# Minibinder variants against an Activator of Hsp90 ATPase homologue domain

The target is a bacterial Activator of Hsp90 ATPase homologue 1/2-like C-terminal domain-containing protein.

Target sequence: MEYGSIEREIHVEATPEVVYEVISTPEHLREWWPDEAEFEPVPGATGVISFGDTSTPEAHVVPLTVVEADPPRRFSFRWVYDEDAAATPANSLLVTFDLVPSGAGTLLRFTETGFREKGWEAAVLEEQYRDHTSGWDHYLPRLVTYVDRLVSTP

Starting minibinder: SAYDRMSPAGKKRYIAALLRRAKRRVAGYKRSIKRYERRVAYYAARAKSSKEAAKNLRLFKISLKEFKRKFKKYKRARKRLAKILAKM

Folding the sequences together gives this model.
């Protein structure tokens, strides 16, 4: 059973500078991905993102650590680790966005890695990989829709 | 509604949570507005000599305008929620 990474490429009709802000600014992130986001987009900054209504106990709050912030080319962060620990390659997943100019727009290269390094038992690894694959296939199209809305604003 | 079925203590906790969210959003928009004002200034200084800078200027201005609008919206929400909570 081989679950190493999730990799996607999408075209976005905006400059790499704009796309970088959409993927790294908490206020933009809330338009396409988490319901809440609080972090500074600088290397080493820690913060949180949340899914669900944070006024209820069902809300899922997760820590986030920014790893790379190289505008407009790359933004990466670790998540899916325990809040009382520092993020490491051994205890977290790494999300990386690489942005490449492509005509008048941007080729966004998305990866999520670290599934094997987390040390999950095989059944848990498969479940986590499937859940994240389904999640990113849901949210990455929302990024494109949001950017289209943003650039069409008069 | 789910809110109407909450206990009085539950309703108070729910309103308090909404107020905390409004406070976080006000603080976040304030920080992002400051950052985006610097980005707008950077691209504005370069827009006459670079078509790319002019494109970026336009799009950062759109975001800045929206952030300012949302900042005002959440400031009003924070004020209203604080008044509601004080009466509970």
């Amino acid at each position: 059973m081989e679950y190493g990474s999730i990799e996607r490429e999408i075209h976005v009709e905006a400059t790499p500078e704009v796309v970088y802000e959409v993927i790294s600014t908490p206020e933009h992130l809330r338009e396409w991905w988490p319901d809440e986001a609080e972090f500074e987009p600088v290397p080493g900054a820690t913060g949180v993102i949340s899914f669900g209504d944070t006024s209820t106990p069902e809300a899922h709050v997760v820590p986030l650590t920014v790893v790379e912030a190289d505008p407009p080319r790359r933004f990466s962060f670790r998540w899916v680790y325990d809040e009382d620990a520092a993020a490491t390659p051994a205890n977290s997943l790494l999300v990386t966005f690489d942005l490449v100019p492509s005509g008048a727009g941007t080729l966004l290269r998305f990866t999520e890695t670290g599934f094997r390094e987390k040390g999950w038992e095989a059944a848990v690894l498969e479940e986590q990989y499937r859940d994240h694959t389904s999640g990113w296939d849901h949210y990455l199209p929302r990024l494109v829709t949001y950017v289209d809305r943003l650039v069409s604003t008069p | 509604s789910a809110y109407d079925r909450m206990s009085p203590a539950g309703k108070k906790r729910y309103i308090a949570a909404l107020l905390r969210r409004a406070k976080r959003r006000v603080a976040g928009y304030k920080r992002s507005i400051k950052r985006y004002e610097r980005r707008v200034a950077y691209y504005a200084a370069r827009a006459k000599s670079s078509k790319e800078a002019a494109k970026n200027l336009r799009l950062f201005k759109i975001s800045l305008k929206e952030f300012k609008r949302k900042f005002k919206k959440y400031k009003r929400a924070r004020k209203r929620l604080a008044k509601i909570l004080a009466k509970m």

All structures and binding outcomes described here are computer predictions, not measurements.

## Contacts around target Glu27, Glu36 and Ser55

Step 1 makes the edit R21A in binder helix 1, which is predicted to diminish binding sharply. Arg21 lies against Glu36 on a target strand, whereas the alanine variant cannot be placed reliably on the target. A long, positive side chain probably suits this acidic surface better than a methyl group. The starting design remains the template, meaning the best design so far and the basis for the next edit.

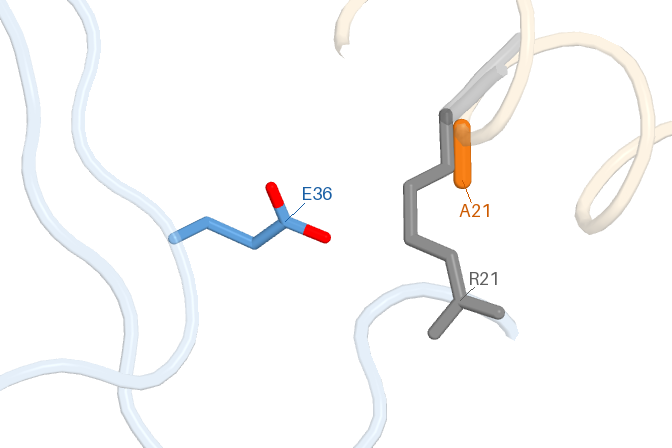
R21A beside target Glu36, with the old side chain in gray, the new one in orange and the target in blue. The close-ups each come from a single predicted structure, whose polar contacts are dashed; a bond that most other predictions lack is treated as absent in the text.

In step 2, Y29R in helix 1 gives a far poorer predicted binder. Tyr29 rests on target Glu27 and hydrogen-bonds to it through the backbone, while also hydrogen-bonding to target Arg30. With arginine, no convincing complex forms, perhaps because the ring is lost and a positive charge arrives near Arg30.

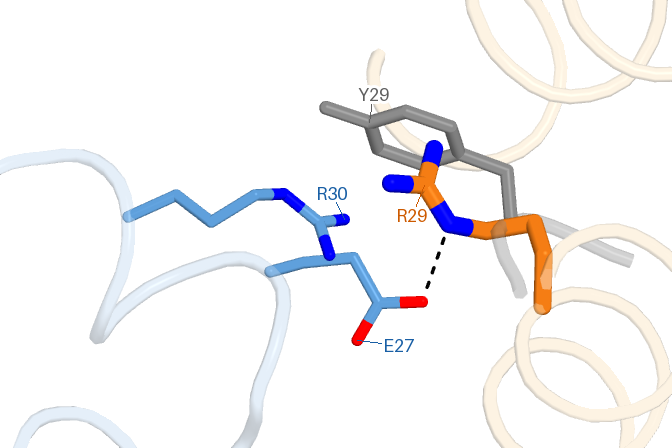
Y29R with target Glu27 and Arg30.

Step 3 introduces F67L in helix 2, and the modelled interaction gets much weaker. Phe67 packs against target Glu27 and His28, but the leucine variant has no well-defined position on the target. Leucine is also hydrophobic, so the size and flat face of the ring appear to matter.

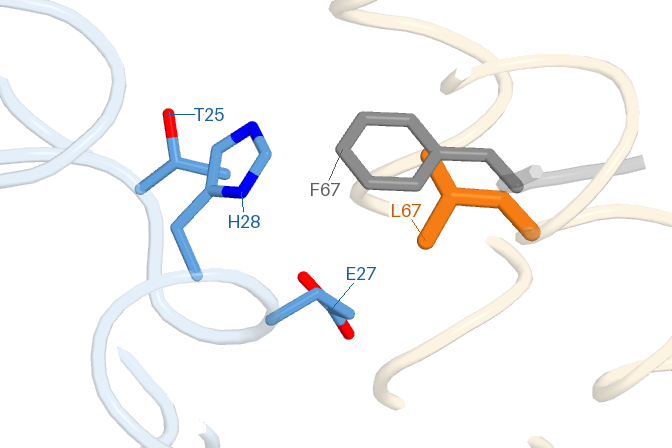
F67L with target Thr25, Glu27 and His28.

Step 4, the helix 1 charge reversal R25E, is computed to be highly unfavorable. Although close to the positive target Arg30, binder Arg25 forms a salt bridge with target Glu36 and a hydrogen bond to the backbone of target Asp35. The variant's placement is uncertain, but glutamate would be expected to forfeit both interactions and repel Glu36.

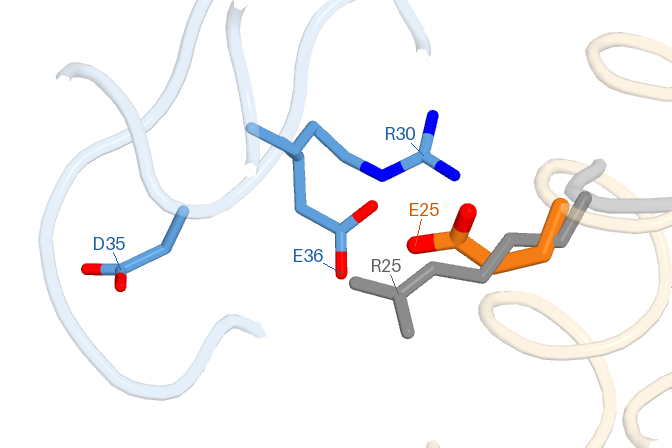
R25E laid onto the earlier design's pose, with target Arg30, Asp35 and Glu36.

With Y14V in helix 1, step 5 leaves predicted binding about the same. Tyr14 leans on Ser55 in a target loop, which the shorter valine only grazes. This contact seems to contribute little, and the starting design is still the template.

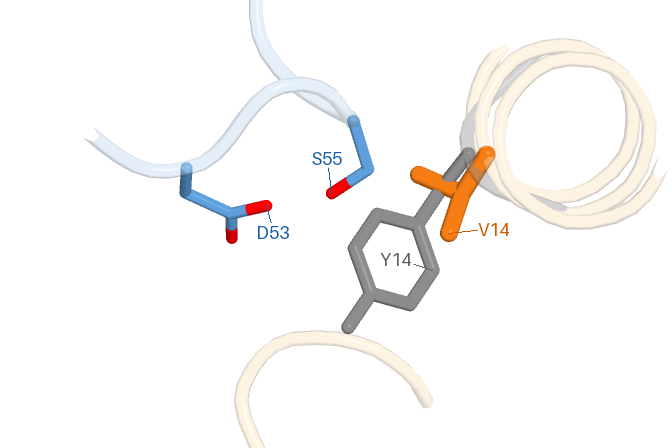
Y14V near target Asp53 and Ser55.

## The target helix bearing Glu17 and Glu21

Step 6 makes Y43A in helix 1 and is predicted to boost binding greatly. Tyr43 only brushes target Glu17, and alanine has no consistent target contact, but the binder shifts. Binder Arg24 and Arg35 gain salt bridges to target Glu36 and Glu27, respectively, and binder Ser32 settles against Glu27. Meanwhile, binder Tyr14 and Ala17 leave target Ser55, and binder Arg21 no longer packs against Glu36.

Removing a bulky, poorly engaged ring may allow a placement with better charge pairing, although the contacts do not show why the binder moves. The Y43A variant becomes the template.

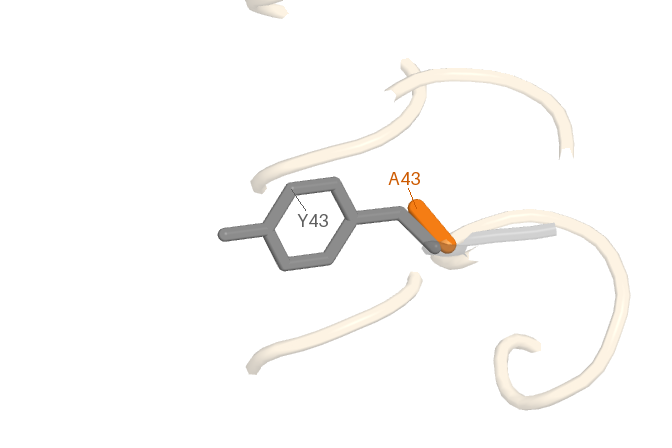
Y43A with the old binder laid onto the new pose and no target residue near enough to be drawn.

In step 7, K55F in helix 2 is predicted to weaken binding. Lys55 both lies along target Glu17 and forms a salt bridge with it. Phenylalanine preserves only the packing, which suggests that the charge is useful here. The template keeps lysine.

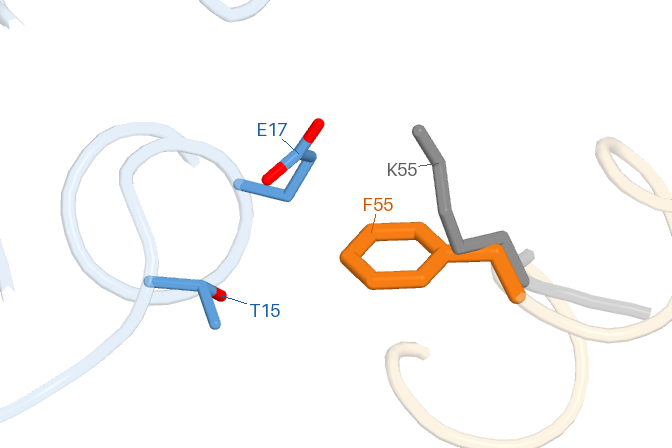
K55F with target Thr15 and Glu17.

The modelled interaction gets far weaker with R39F, the helix 1 edit of step 8. In the current template Arg39 has no persistent target partner. Phenylalanine packs against target Glu21, and the binder moves. Binder Leu18 now touches target Ser55, binder Arg35 pairs with target Glu21 instead of Glu27, and binder Tyr36 hydrogen-bonds to target His28.

However, binder Arg24 loses its salt bridge to target Glu36, and binder Arg25 stops packing against target Arg30. The new contacts apparently fail to make up for those displaced, and the edit is discarded.

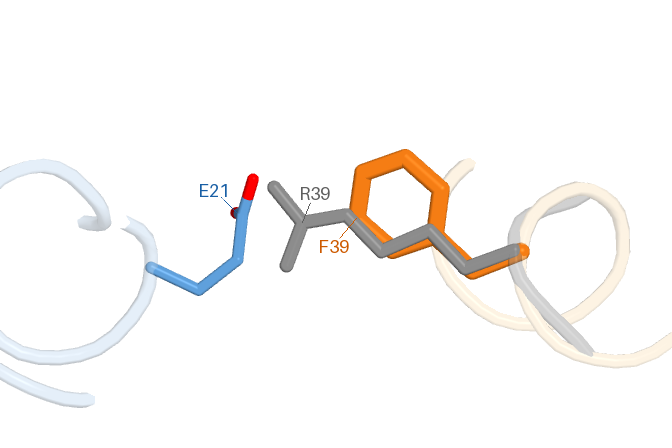
R39F beside target Glu21, with the old binder laid onto the new pose.

Step 9 places Y36K in helix 1 and yields a much poorer predicted binder. Tyr36 sits against target Glu21 and hydrogen-bonds to it, while the lysine variant finds no dependable binding arrangement. Lysine might seem a natural partner for glutamate, so the contacts do not readily explain a loss this large.

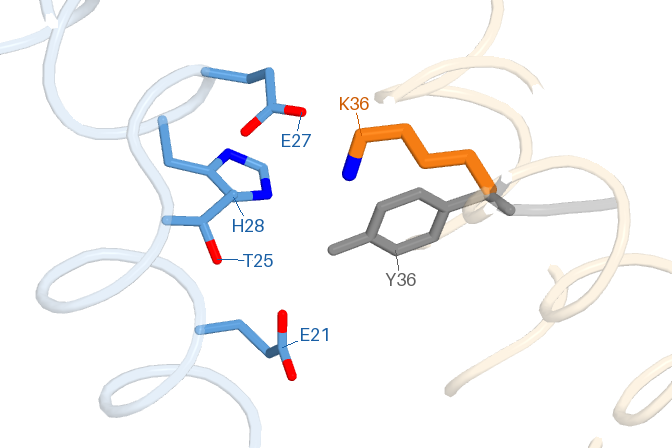
Y36K with target Glu21, Thr25, Glu27 and His28.

S63N, made in helix 2 at step 10, is computed to be strongly unfavorable. The Ser63 hydroxyl links target Glu21 and His28 through hydrogen bonds. Asparagine is also polar, yet the complex becomes ill-defined, possibly because the larger amide cannot fit the same geometry. The template still carries Y43A alone.

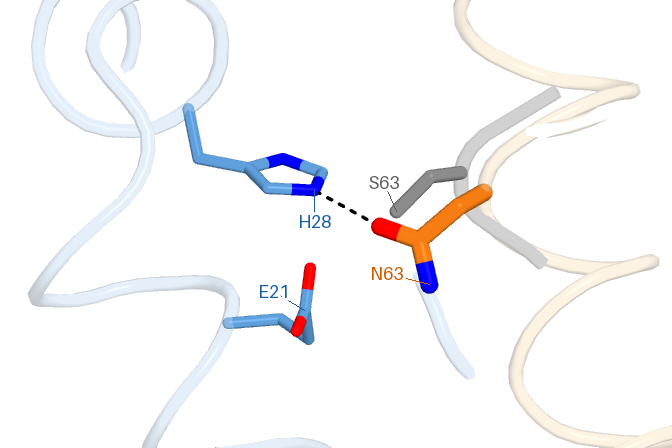
S63N with target Glu21 and His28.

Step 11 shortens a helix 2 side chain with L59V, which is predicted to strengthen binding. Leucine and valine both nestle against target Glu17, Val18 and Glu21, so the gain involves no new partner. The compact, branched valine may simply fit this helical surface better. L59V joins Y43A in the template.

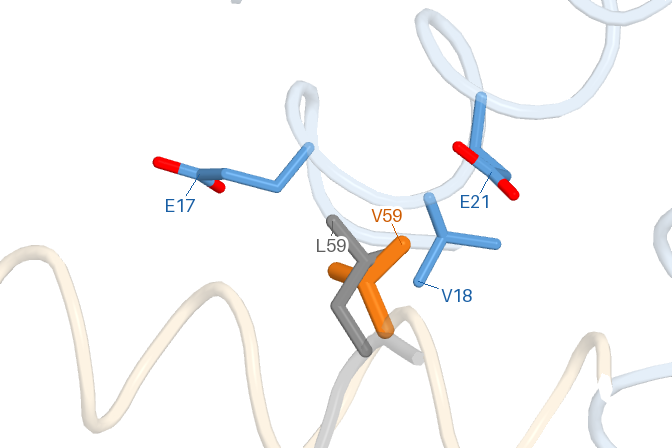
L59V with target Glu17, Val18 and Glu21.

## The surface surrounding target Glu27 and His28

In step 12, the helix 1 edit Y29S is predicted to diminish binding. Serine keeps neither the tyrosine's packing against target Glu27 nor its hydrogen bond to target Arg30. A new hydrogen bond from binder Arg24 to target Thr54 apparently does not compensate. Together with Y29R, this points to a need for the ring and the reach it gives the hydroxyl, and Tyr29 stays.

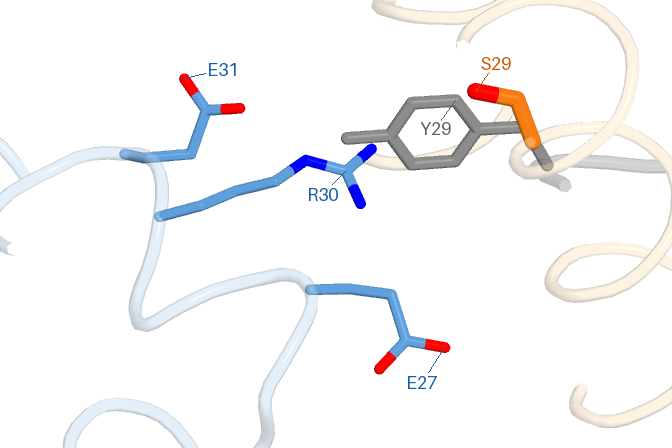
Y29S with target Glu27, Arg30 and Glu31.

Predicted binding is essentially unchanged by E66D in helix 2, the edit of step 13. Glu66 forms a salt bridge with target Arg149 and touches target Leu150, but lies near the like-charged target Glu31. Aspartate keeps the Leu150 contact, sheds both charge interactions and hydrogen-bonds to target Tyr146.

Binder Lys70 also gains a hydrogen bond to Tyr146, and binder Arg69 is no longer close to the positive Arg149. These gains and losses plausibly cancel, and the template retains glutamate.

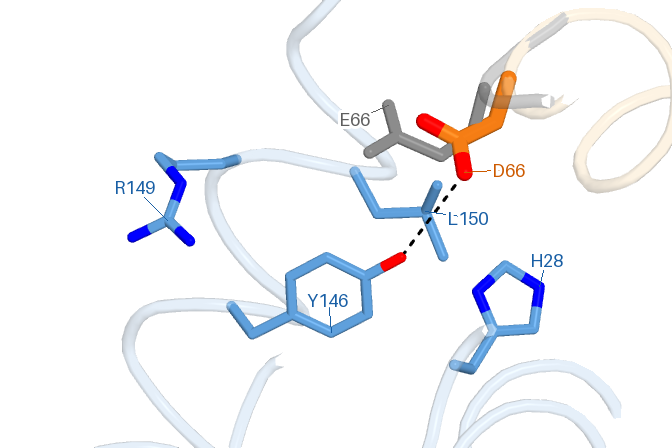
E66D with target His28, Tyr146, Arg149 and Leu150.

Step 14, Y36N in helix 1, is computed to be roughly neutral. Asparagine scarcely reaches target Glu21, giving up the tyrosine's hydrogen bond and packing. In possible compensation, binder Arg39 forms a salt bridge with Glu21 and binder Glu66 meets target His28.

The ring thus seems dispensable in this template. The Y36K penalty may reflect lysine's length or charge, though that edit was made before L59V. Y36N is not carried forward.

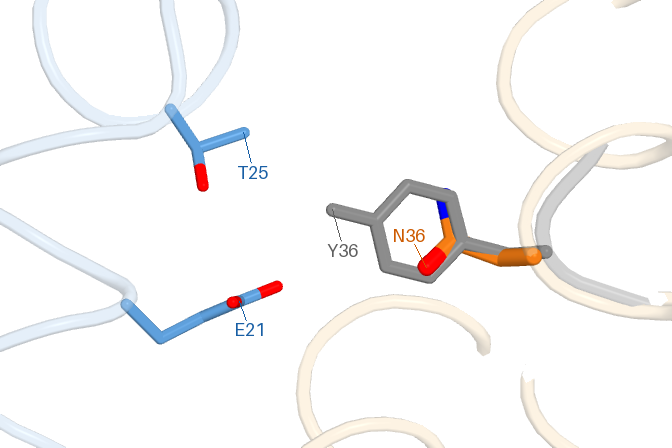
Y36N with target Glu21 and Thr25.

Step 15 makes S32A in helix 1, and the modelled interaction holds about level. Ser32 touches target Glu27 and hydrogen-bonds to it, whereas alanine retains just the packing. The hydroxyl seems to add little, perhaps because water can satisfy the carboxylate equally well. The template is unchanged.

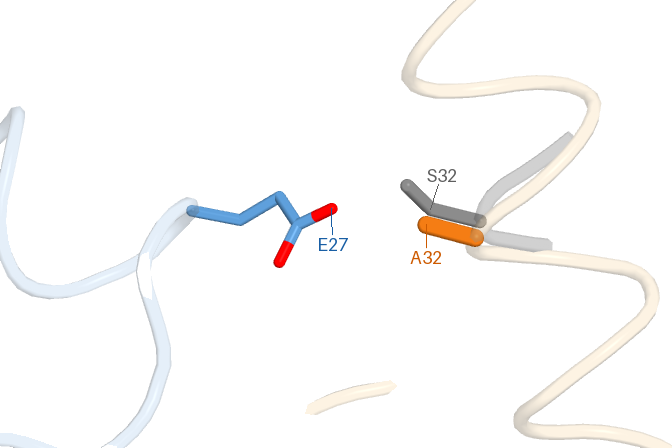
S32A beside target Glu27.

## The interface as a whole

The best design of the series carries Y43A and L59V and is a far better predicted binder than the start, with a confidently modelled interface.

Final minibinder: SAYDRMSPAGKKRYIAALLRRAKRRVAGYKRSIKRYERRVAYAAARAKSSKEAAKNLRVFKISLKEFKRKFKKYKRARKRLAKILAKM

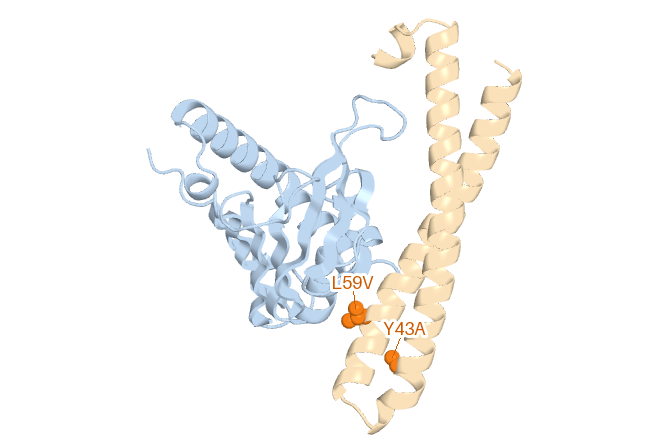
The whole final complex, with the target in pale blue, the binder in pale orange and the side chains changed by Y43A and L59V as orange spheres.

The predictions favor a binder that meets this target's acidic residues with well-placed positive side chains. Binder Arg25 pairs with target Glu36 and binder Lys55 with target Glu17, and the replacement tried at each weakens predicted binding. Binder Arg24, Arg35 and Lys70 add salt bridges to target Glu36, Glu27 and Glu31, respectively, although no edit tests them directly.

The predictions also favor aromatic rings at binder Tyr29 and Phe67, against the target helix holding Glu27, His28 and Arg30. Small side chains are preferred elsewhere on the binder: serine at 63 to link target Glu21 and His28, valine over leucine at 59, and alanine over tyrosine at 43. Binder positions 14, 32, 36 and 66 tolerate valine, alanine, asparagine and aspartate, respectively, each tried singly.

By the same predictions, the binder should avoid an acid at 25, loss of the ring at 29 or 67, lysine at 36, phenylalanine at 39 or 55, and asparagine at 63. Alanine at 21 is also unfavorable, at least in the starting design, where Arg21 still packs against the target.